Researcher: The target is a bacterial glycyl-tRNA ligase, possibly just one domain of it: MHLNPVLAPYKVAILPLSKQLKEEAEELLLAFVKEFSTTYDETGSIGKRYRRQDSIGTPYCVTVDFDSKDNKTYTLRDRDTMEQVRMSKEEIIKFVKEKIRF

The starting binder is a nanobody: EVQLVESGGGVVQPGGSLRLSCAASGSISITGNTYWYRQAAGIERELIATIIRTGHPVYVDSVKGRFTISRDNSENTMYLQMNSLRAEDTGLYYCAAGSGAYTPAVKYWGQGTLVTVSS

In silico complex, binder last:
Amino acid sequence: MHLNPVLAPYKVAILPLSKQLKEEAEELLLAFVKEFSTTYDETGSIGKRYRRQDSIGTPYCVTVDFDSKDNKTYTLRDRDTMEQVRMSKEEIIKFVKEKIRF
Amino acid sequence: EVQLVESGGGVVQPGGSLRLSCAASGSISITGNTYWYRQAAGIERELIATIIRTGHPVYVDSVKGRFTISRDNSENTMYLQMNSLRAEDTGLYYCAAGSGAYTPAVKYWGQGTLVTVSS
Repeated sequence: MHLNPVLAPYKVAILPLSKQLKEEAEELLLAFVKEFSTTYDETGSIGKRYRRQDSIGTPYCVTVDFDSKDNKTYTLRDRDTMEQVRMSKEEIIKFVKEKIRF
Repeated sequence: EVQLVESGGGVVQPGGSLRLSCAASGSISITGNTYWYRQAAGIERELIATIIRTGHPVYVDSVKGRFTISRDNSENTMYLQMNSLRAEDTGLYYCAAGSGAYTPAVKYWGQGTLVTVSS
């Protein structure tokens, strides 16, 4: 079941791919918590995390990888389309806010 | 009536410590996202720490390693432990909360507690 993003308890889950990326992921979390409900998931493989977030209705997962440290872009996965797009922090905020808008 | 009340501010020397408390009353629940902001003279309030609903704490770089946010759900109270205080930490410290467990926007603000770090 795919909850409408407006109704989802969390809008975004932040997924650091490595513990070395914790600082980068937490910086992103700090920015997002002011804009929409956001959770943080660092446990298990990326596929397990996707499944965990899908099961609680989270429409978007944002993955932090080593390229993120260098260029400040992150991969946004859309639960419904399964598409992944690399975006900046500001682009993600704008995109998600447009999707949860009434 | 819904209130957030900060306490624990005061005057302290550089290197010193203070512990701030934020007690929530009425229908405010600190089990959602809760926040500490600070405001230095002539500057907009800035977010310095948050603890998200799942309990994960997050800090801005300027306080990371020196400040610890925590909460006591049974007392509906949030805390900010401030160690190794510096002159630039001087300001009004506000706690803040949204209106519900998953609400990201701040709706409720405390009155602020003054922290002065001076030699």

Where do they meet?

Modeller: Largely along a target helix and the strand after it. Numbering runs sequentially along each chain, without an antibody scheme. In the binder's CDR2, I52 rests on target L29 and T39, V58 covers target E26, L29 and L30, and H56 hydrogen-bonds to target E26 while leaning on Y40. CDR1's Y35 bonds to the backbone of target V33, and framework L47 meets target K34. In CDR3, Y102 lies against target P9 and Y10, and P104 against target E35 and F36. However plausible, all structures and binding effects here are predicted, not measured.

Researcher: With that design as the parent, what does T50F+R53M+Y102W do?

Modeller: It gives a large predicted loss. In the parent, T50 grazes target L30 and V33, R53 grazes target Y10, and Y102 sits on target P9 and Y10. The variant cannot be placed reliably, so its contacts are unknown. The bigger rings may crowd the interface, but no single change can be blamed.

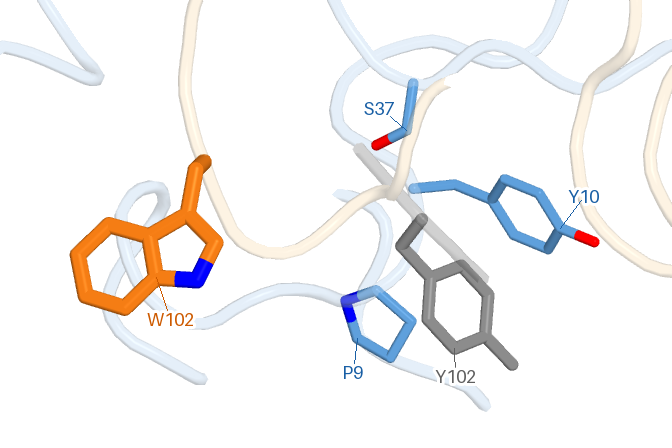
Y102W is overlaid on the parent's pose near target P9, Y10 and S37, with the old side chain gray, the new one orange and target residues blue. Only one of the repeated predictions is pictured each time, with dashes for its possible hydrogen bonds; the text counts only contacts that most of the models share.

Researcher: What about P104G in CDR3?

Modeller: That is computed to be neutral, so the parent stays. Glycine gives up most of proline's contact with target E35 and F36. Meanwhile, binder N33 bonds to the backbone of target T38, A105 reaches target V33, and I52 trades target L29 for Y40. These shifts may cancel out.

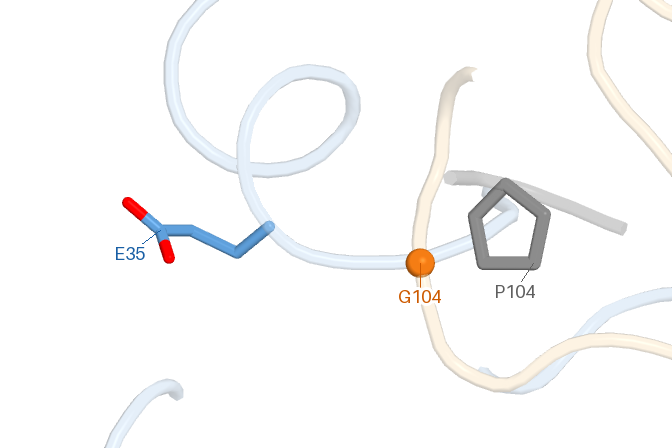
P104G is shown near target E35, with the parent overlaid on the new pose.

Researcher: And Y35F+I52Y+Y102F?

Modeller: It is computed to be strongly unfavorable, with no dependable binding geometry. Y35F removes the hydroxyl suited to bonding with the target's V33 backbone, I52Y puts a large ring where isoleucine fits against target L29 and T39, and Y102F drops a hydroxyl near target P9 and Y10. Either lost bonding or crowding could be responsible.

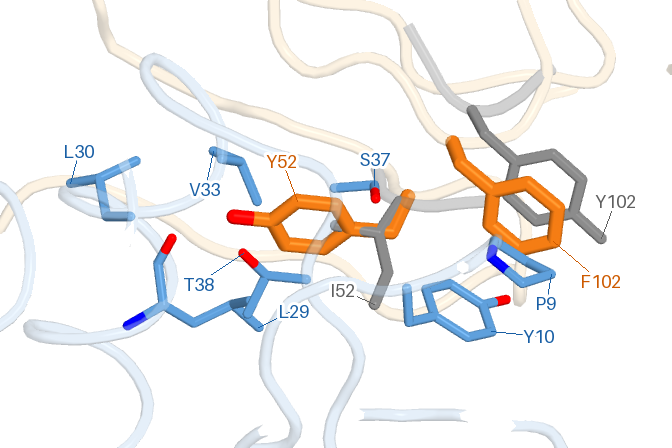
I52Y+Y102F is overlaid on the parent's pose near target P9, Y10, L29 and V33.

Researcher: How does N33D+V58A+V106A fare?

Modeller: It brings a large predicted gain and becomes the parent. The smaller A58 keeps contact with target E26 and L30 but leaves L29. Binder residue 33, now acidic, goes from brushing target V33 to brushing Y10 and S37, while binder residue 106 has no lasting contact in either form. These modest differences do not explain so large an effect.

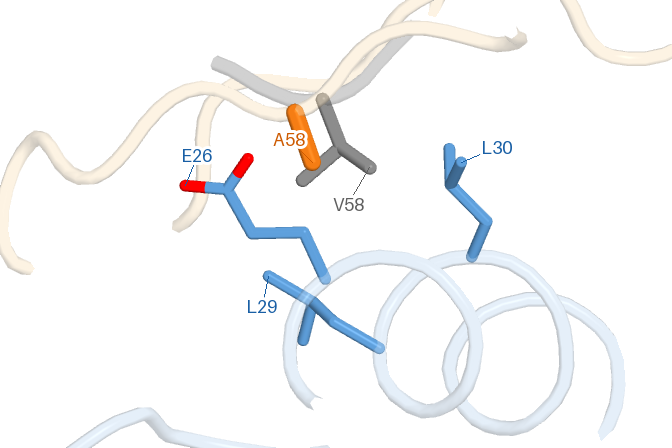
V58A is shown beside target E26, L29 and L30.

Researcher: What follows from A58V+A105L+K107D?

Modeller: A predicted loss, so it is dropped. V58 regains target L29, and L105 spreads over target V33, K34, F36 and S37, where alanine meets only F36. Binder residue 107 reverses charge without engaging the target. More contact does not yield a better design here, and the cause is unclear.

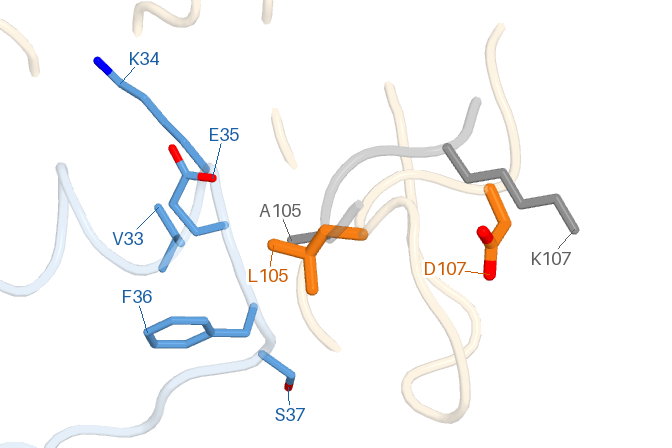
A105L+K107D is shown with the target stretch from V33 to S37.

Researcher: What does H56N do alone?

Modeller: It is computed to be unfavorable. Histidine both bonds to target E26 and lies against Y40, whereas asparagine only skims target E42. A new salt bridge from binder K64 to target E26 apparently cannot compensate. The likely lesson is that this spot suits a ring that also donates a hydrogen bond.

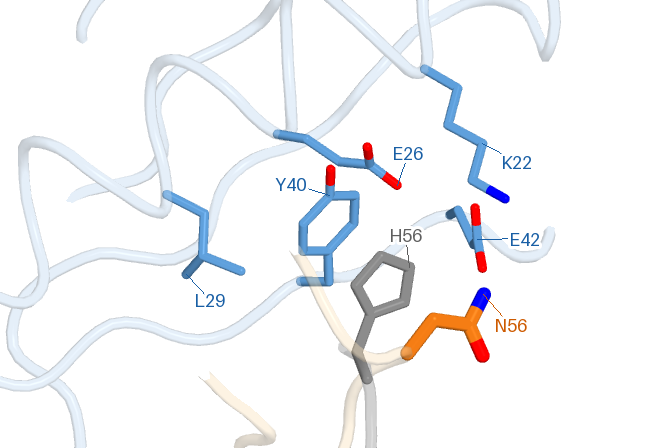
H56N is shown among target E26, Y40 and E42.

Researcher: And Y102R+T103Y+K107T, all in CDR3?

Modeller: The prediction is essentially unchanged, and the parent stays. In this parent, Y102 lies on target V6 and L7, and T103 on target I100. Arginine keeps only a light touch, the new tyrosine has no stable partner, and binder residue 107 remains unengaged. Those contacts seem dispensable, unless other shifts offset them.

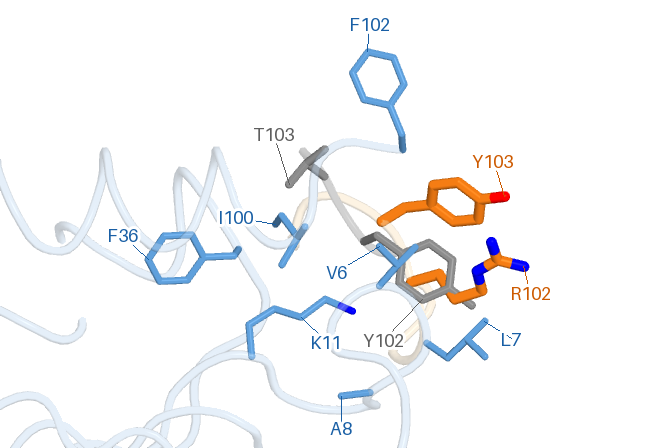
Y102R+T103Y is shown with target V6, L7 and I100.

Researcher: What happens with T50R+H56Y+Y102F?

Modeller: The result is a large predicted loss. The parent has T50 against target V33, H56 on target E26 and Y40, and Y102 on target V6 and L7, but the variant has no trustworthy placement. A long, charged arginine may fit poorly beside a hydrophobic valine, though its effect is not isolated.

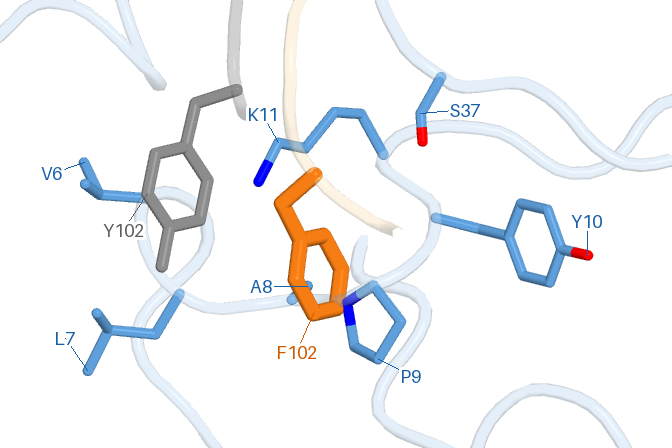
Y102F is overlaid on the parent's pose near target V6, L7, P9 and Y10.

Researcher: How about T54N+P57R+G98R?

Modeller: This is computed to be favorable, and all three changes carry forward. Where T54 only brushes target Y10 and T39, the N54 amide can reach further, bonding to target T39 and the Y40 backbone. G98 has no stable contact, but R98 bonds to the target's V33 backbone and rests on S37. Binder residue 57 stays at the fringe of target E26, and P104 adds a backbone bond with target F36. The new hydrogen bonds plausibly help, but the credit cannot be divided.

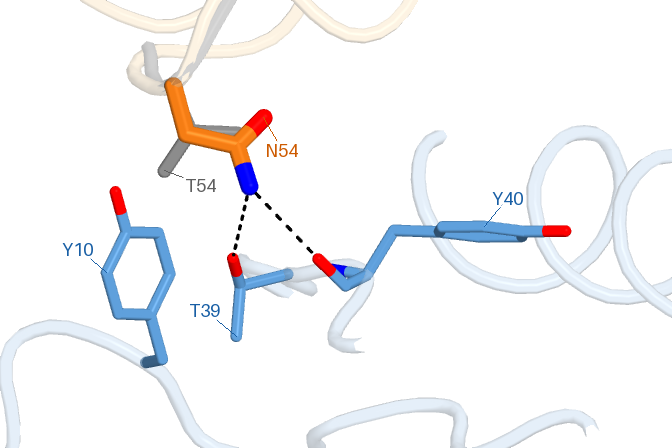
T54N is shown beside target Y10, T39 and Y40.

Researcher: What does I52L do?

Modeller: It yields a predicted gain and becomes the parent. Leucine meets the same target L29 and T39, but branches further from the backbone. Around it, binder D33 now lies against target Y10 and bonds to it, while R98 switches its backbone partner from target V33 to P9. The bonds from N54 to target T39 and from P104 to target F36 disappear. Leucine's shape may let the whole interface settle better.

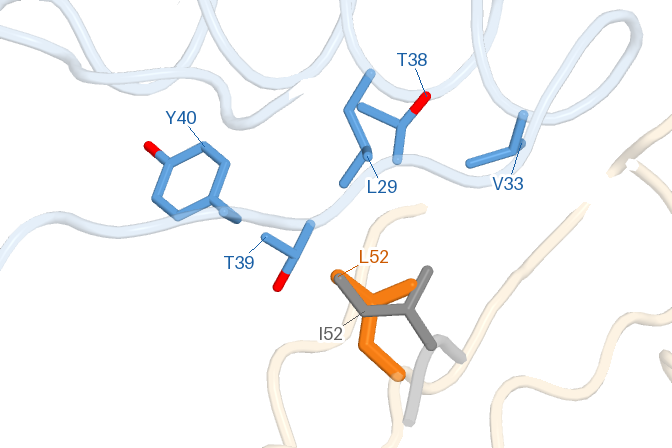
I52L is shown with target L29, V33 and T39.

Researcher: And D33S+H56L+T103A?

Modeller: That variant is computed to be strongly unfavorable. S33 loses aspartate's hold on target Y10 and only grazes T38. L56 still covers target Y40, but its side chain cannot bond to E26, and A103 gives up a faint contact with target S37. Losing the polar interactions is a likely cause.

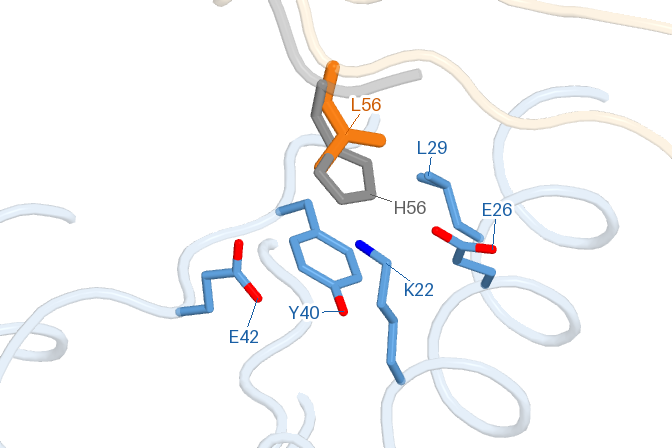
H56L is shown among target E26, L29 and Y40.

Researcher: What is the effect of R98K?

Modeller: Neither a predicted gain nor a loss, so arginine stays. Lysine still rests on target S37 and bonds to it in place of the target's P9 backbone. Binder A101 lets go of target P9, and P104 loses its backbone bond with target S37. Another long, positive side chain seems an adequate substitute.

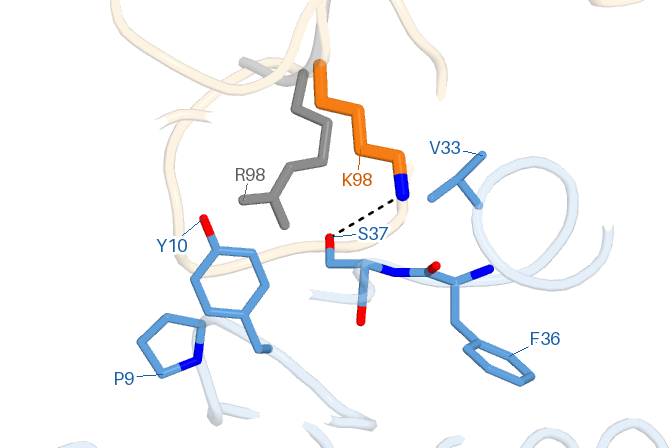
R98K is shown near target P9, V33 and S37.

Researcher: What about L52T+A58V+A101V?

Modeller: It produces a large predicted loss. The shorter, more polar T52 keeps target L29 but loses T39. V58 adds target L29, and V101 meets target P9 just as alanine does. Binder D33 also releases target Y10. Poorer filling at binder position 52 may matter, and both variants restoring V58 fare worse, but neither change is tested alone.

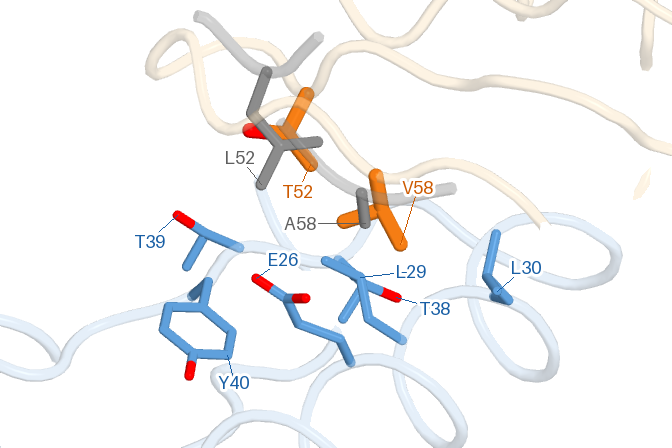
A58V+L52T is shown with target E26, L29, L30 and T39.

Researcher: And R98Y?

Modeller: It is computed to be neutral, leaving the parent in place. Tyrosine exchanges arginine's bond to the target's P9 backbone for bonds to the V33 and F36 backbone, and lies against target F36 as well as S37. Binder P104 loses its bond with target S37. Reach and hydrogen bonding may therefore count for more than charge at binder position 98.

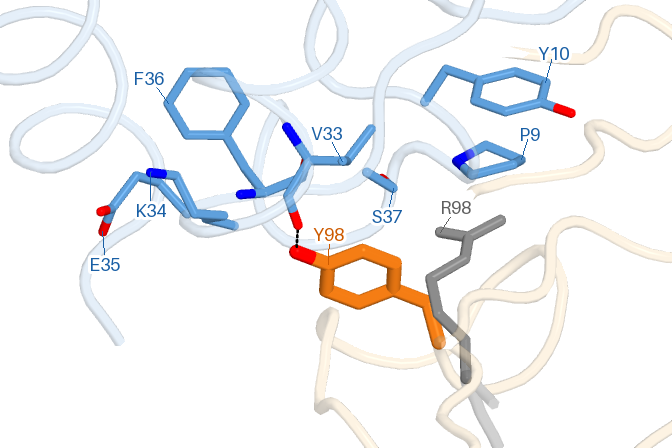
R98Y is shown near target P9, V33, F36 and S37.

Researcher: What does P104G do in the current parent?

Modeller: Here it is a predicted gain, and it is kept. Proline's backbone bond with target S37 goes, and glycine makes no lasting contact. Binder R98 moves its bond from the target's P9 backbone to that of V33, and gains contact with target F36. A more flexible loop may let arginine settle there. That would fit the neutral result in the starting design, which has glycine at 98, although the two parents differ elsewhere too.

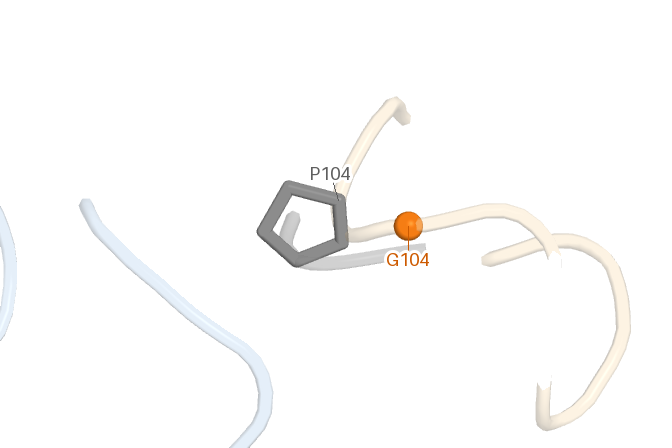
P104G is shown with the parent overlaid on the new pose and no target residue near enough to draw.

Researcher: How does D33N+H56Y+R98S turn out?

Modeller: As a large predicted loss. N33 bonds to the target's T38 backbone instead of Y10, and the short S98 loses arginine's contacts with target V33, F36 and S37. Y56 makes more contacts than histidine, bonding to target K22 and E26 and lying against E26, L29 and Y40. The losses at binder positions 33 and 98 may outweigh this, or tyrosine may itself fit poorly.

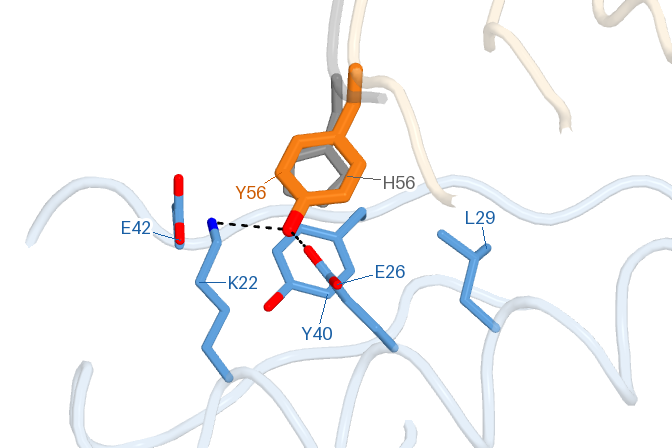
H56Y is shown among target K22, E26, L29 and Y40.

Researcher: What about N54W?

Modeller: It is computed to be unfavorable. Asparagine's bond to the target's Y40 backbone disappears, and tryptophan, for all its size, only skims target Y10 and T39. Binder Y102 also leaves target L7. This part of the strand seems to prefer a compact hydrogen-bonding partner to bulk.

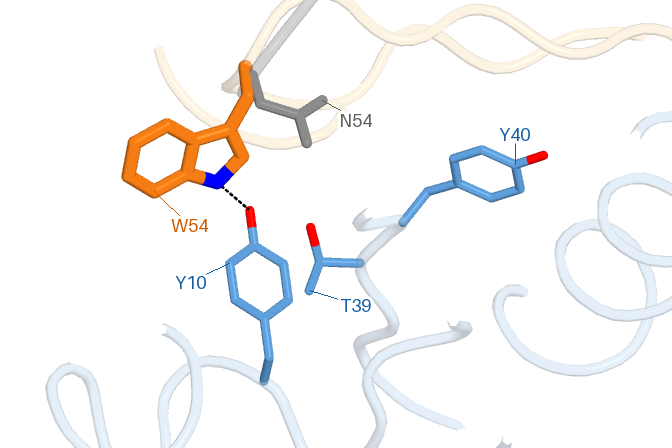
N54W is shown beside target Y10, T39 and Y40.

Researcher: And R53V+H56R+Y59E?

Modeller: That gives a predicted loss. R56 keeps histidine's contact with target Y40 and forms salt bridges with target E26 and E42, but also comes close to the target's positive K22. V53 loses a light touch on target Y10, and binder residue 59 remains marginal at target L30. Repulsion may offset the salt bridges, though the other changes could contribute.

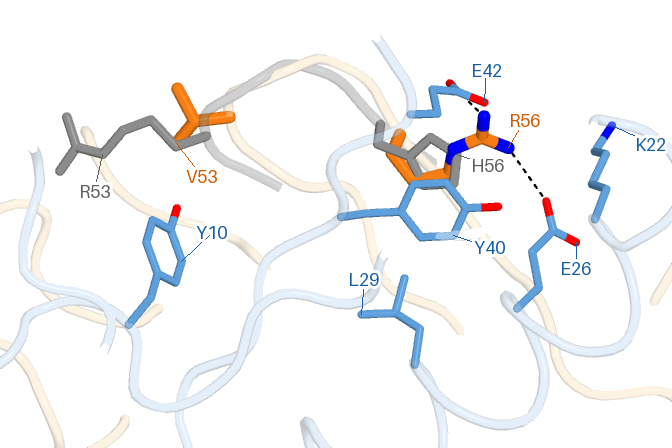
H56R+R53V is shown with target Y10, K22, E26, Y40 and E42.

Researcher: Which design comes out best overall?

Modeller: The one carrying N33D+I52L+T54N+P57R+V58A+G98R+P104G+V106A, a large predicted gain over the start, with a confidently modelled interface: EVQLVESGGGVVQPGGSLRLSCAASGSISITGDTYWYRQAAGIERELIATILRNGHRAYVDSVKGRFTISRDNSENTMYLQMNSLRAEDTGLYYCAARSGAYTGAAKYWGQGTLVTVSS

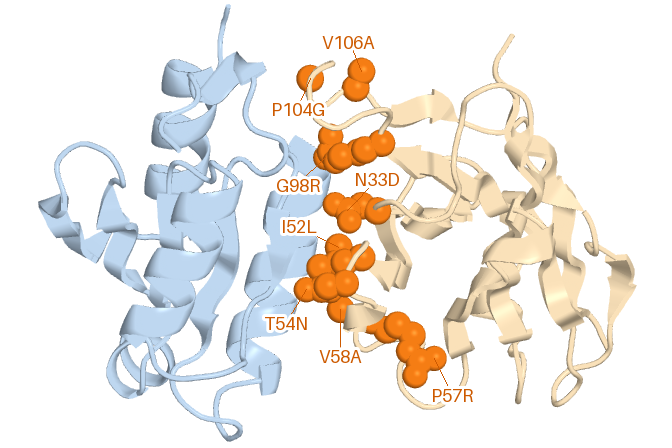
The whole final complex is shown with the target pale blue, the binder pale orange and side chains that differ from the start as orange spheres.

Researcher: So what does this target want from a binder?

Modeller: The predictions favor a closely fitting hydrophobic patch bordered by hydrogen bonds. The clearest evidence is in CDR2: leucine at 52 against target L29 and T39, asparagine at 54 for the target's Y40 backbone, and histidine at 56 for target E26 and Y40. Aspartate at 33 for target Y10 and alanine at 58 against target E26 and L30 also appear favored, though only from combined changes.

In CDR3, the predictions accept a long hydrogen-bond donor at 98 near target S37, with arginine, lysine and tyrosine comparable, and favor glycine at 104 once the other changes are present. Binder Y35 on target V33, L47 on target L30 and K34, and Y102 on target L3 and L7 complete the interface.

The predictions argue against bulk at binder position 54 and against replacing H56. Less directly, they disfavor large side chains at 50, tyrosine or threonine at 52, and serine at 33 or 98. Extra contacts alone are no reason to expect tighter binding.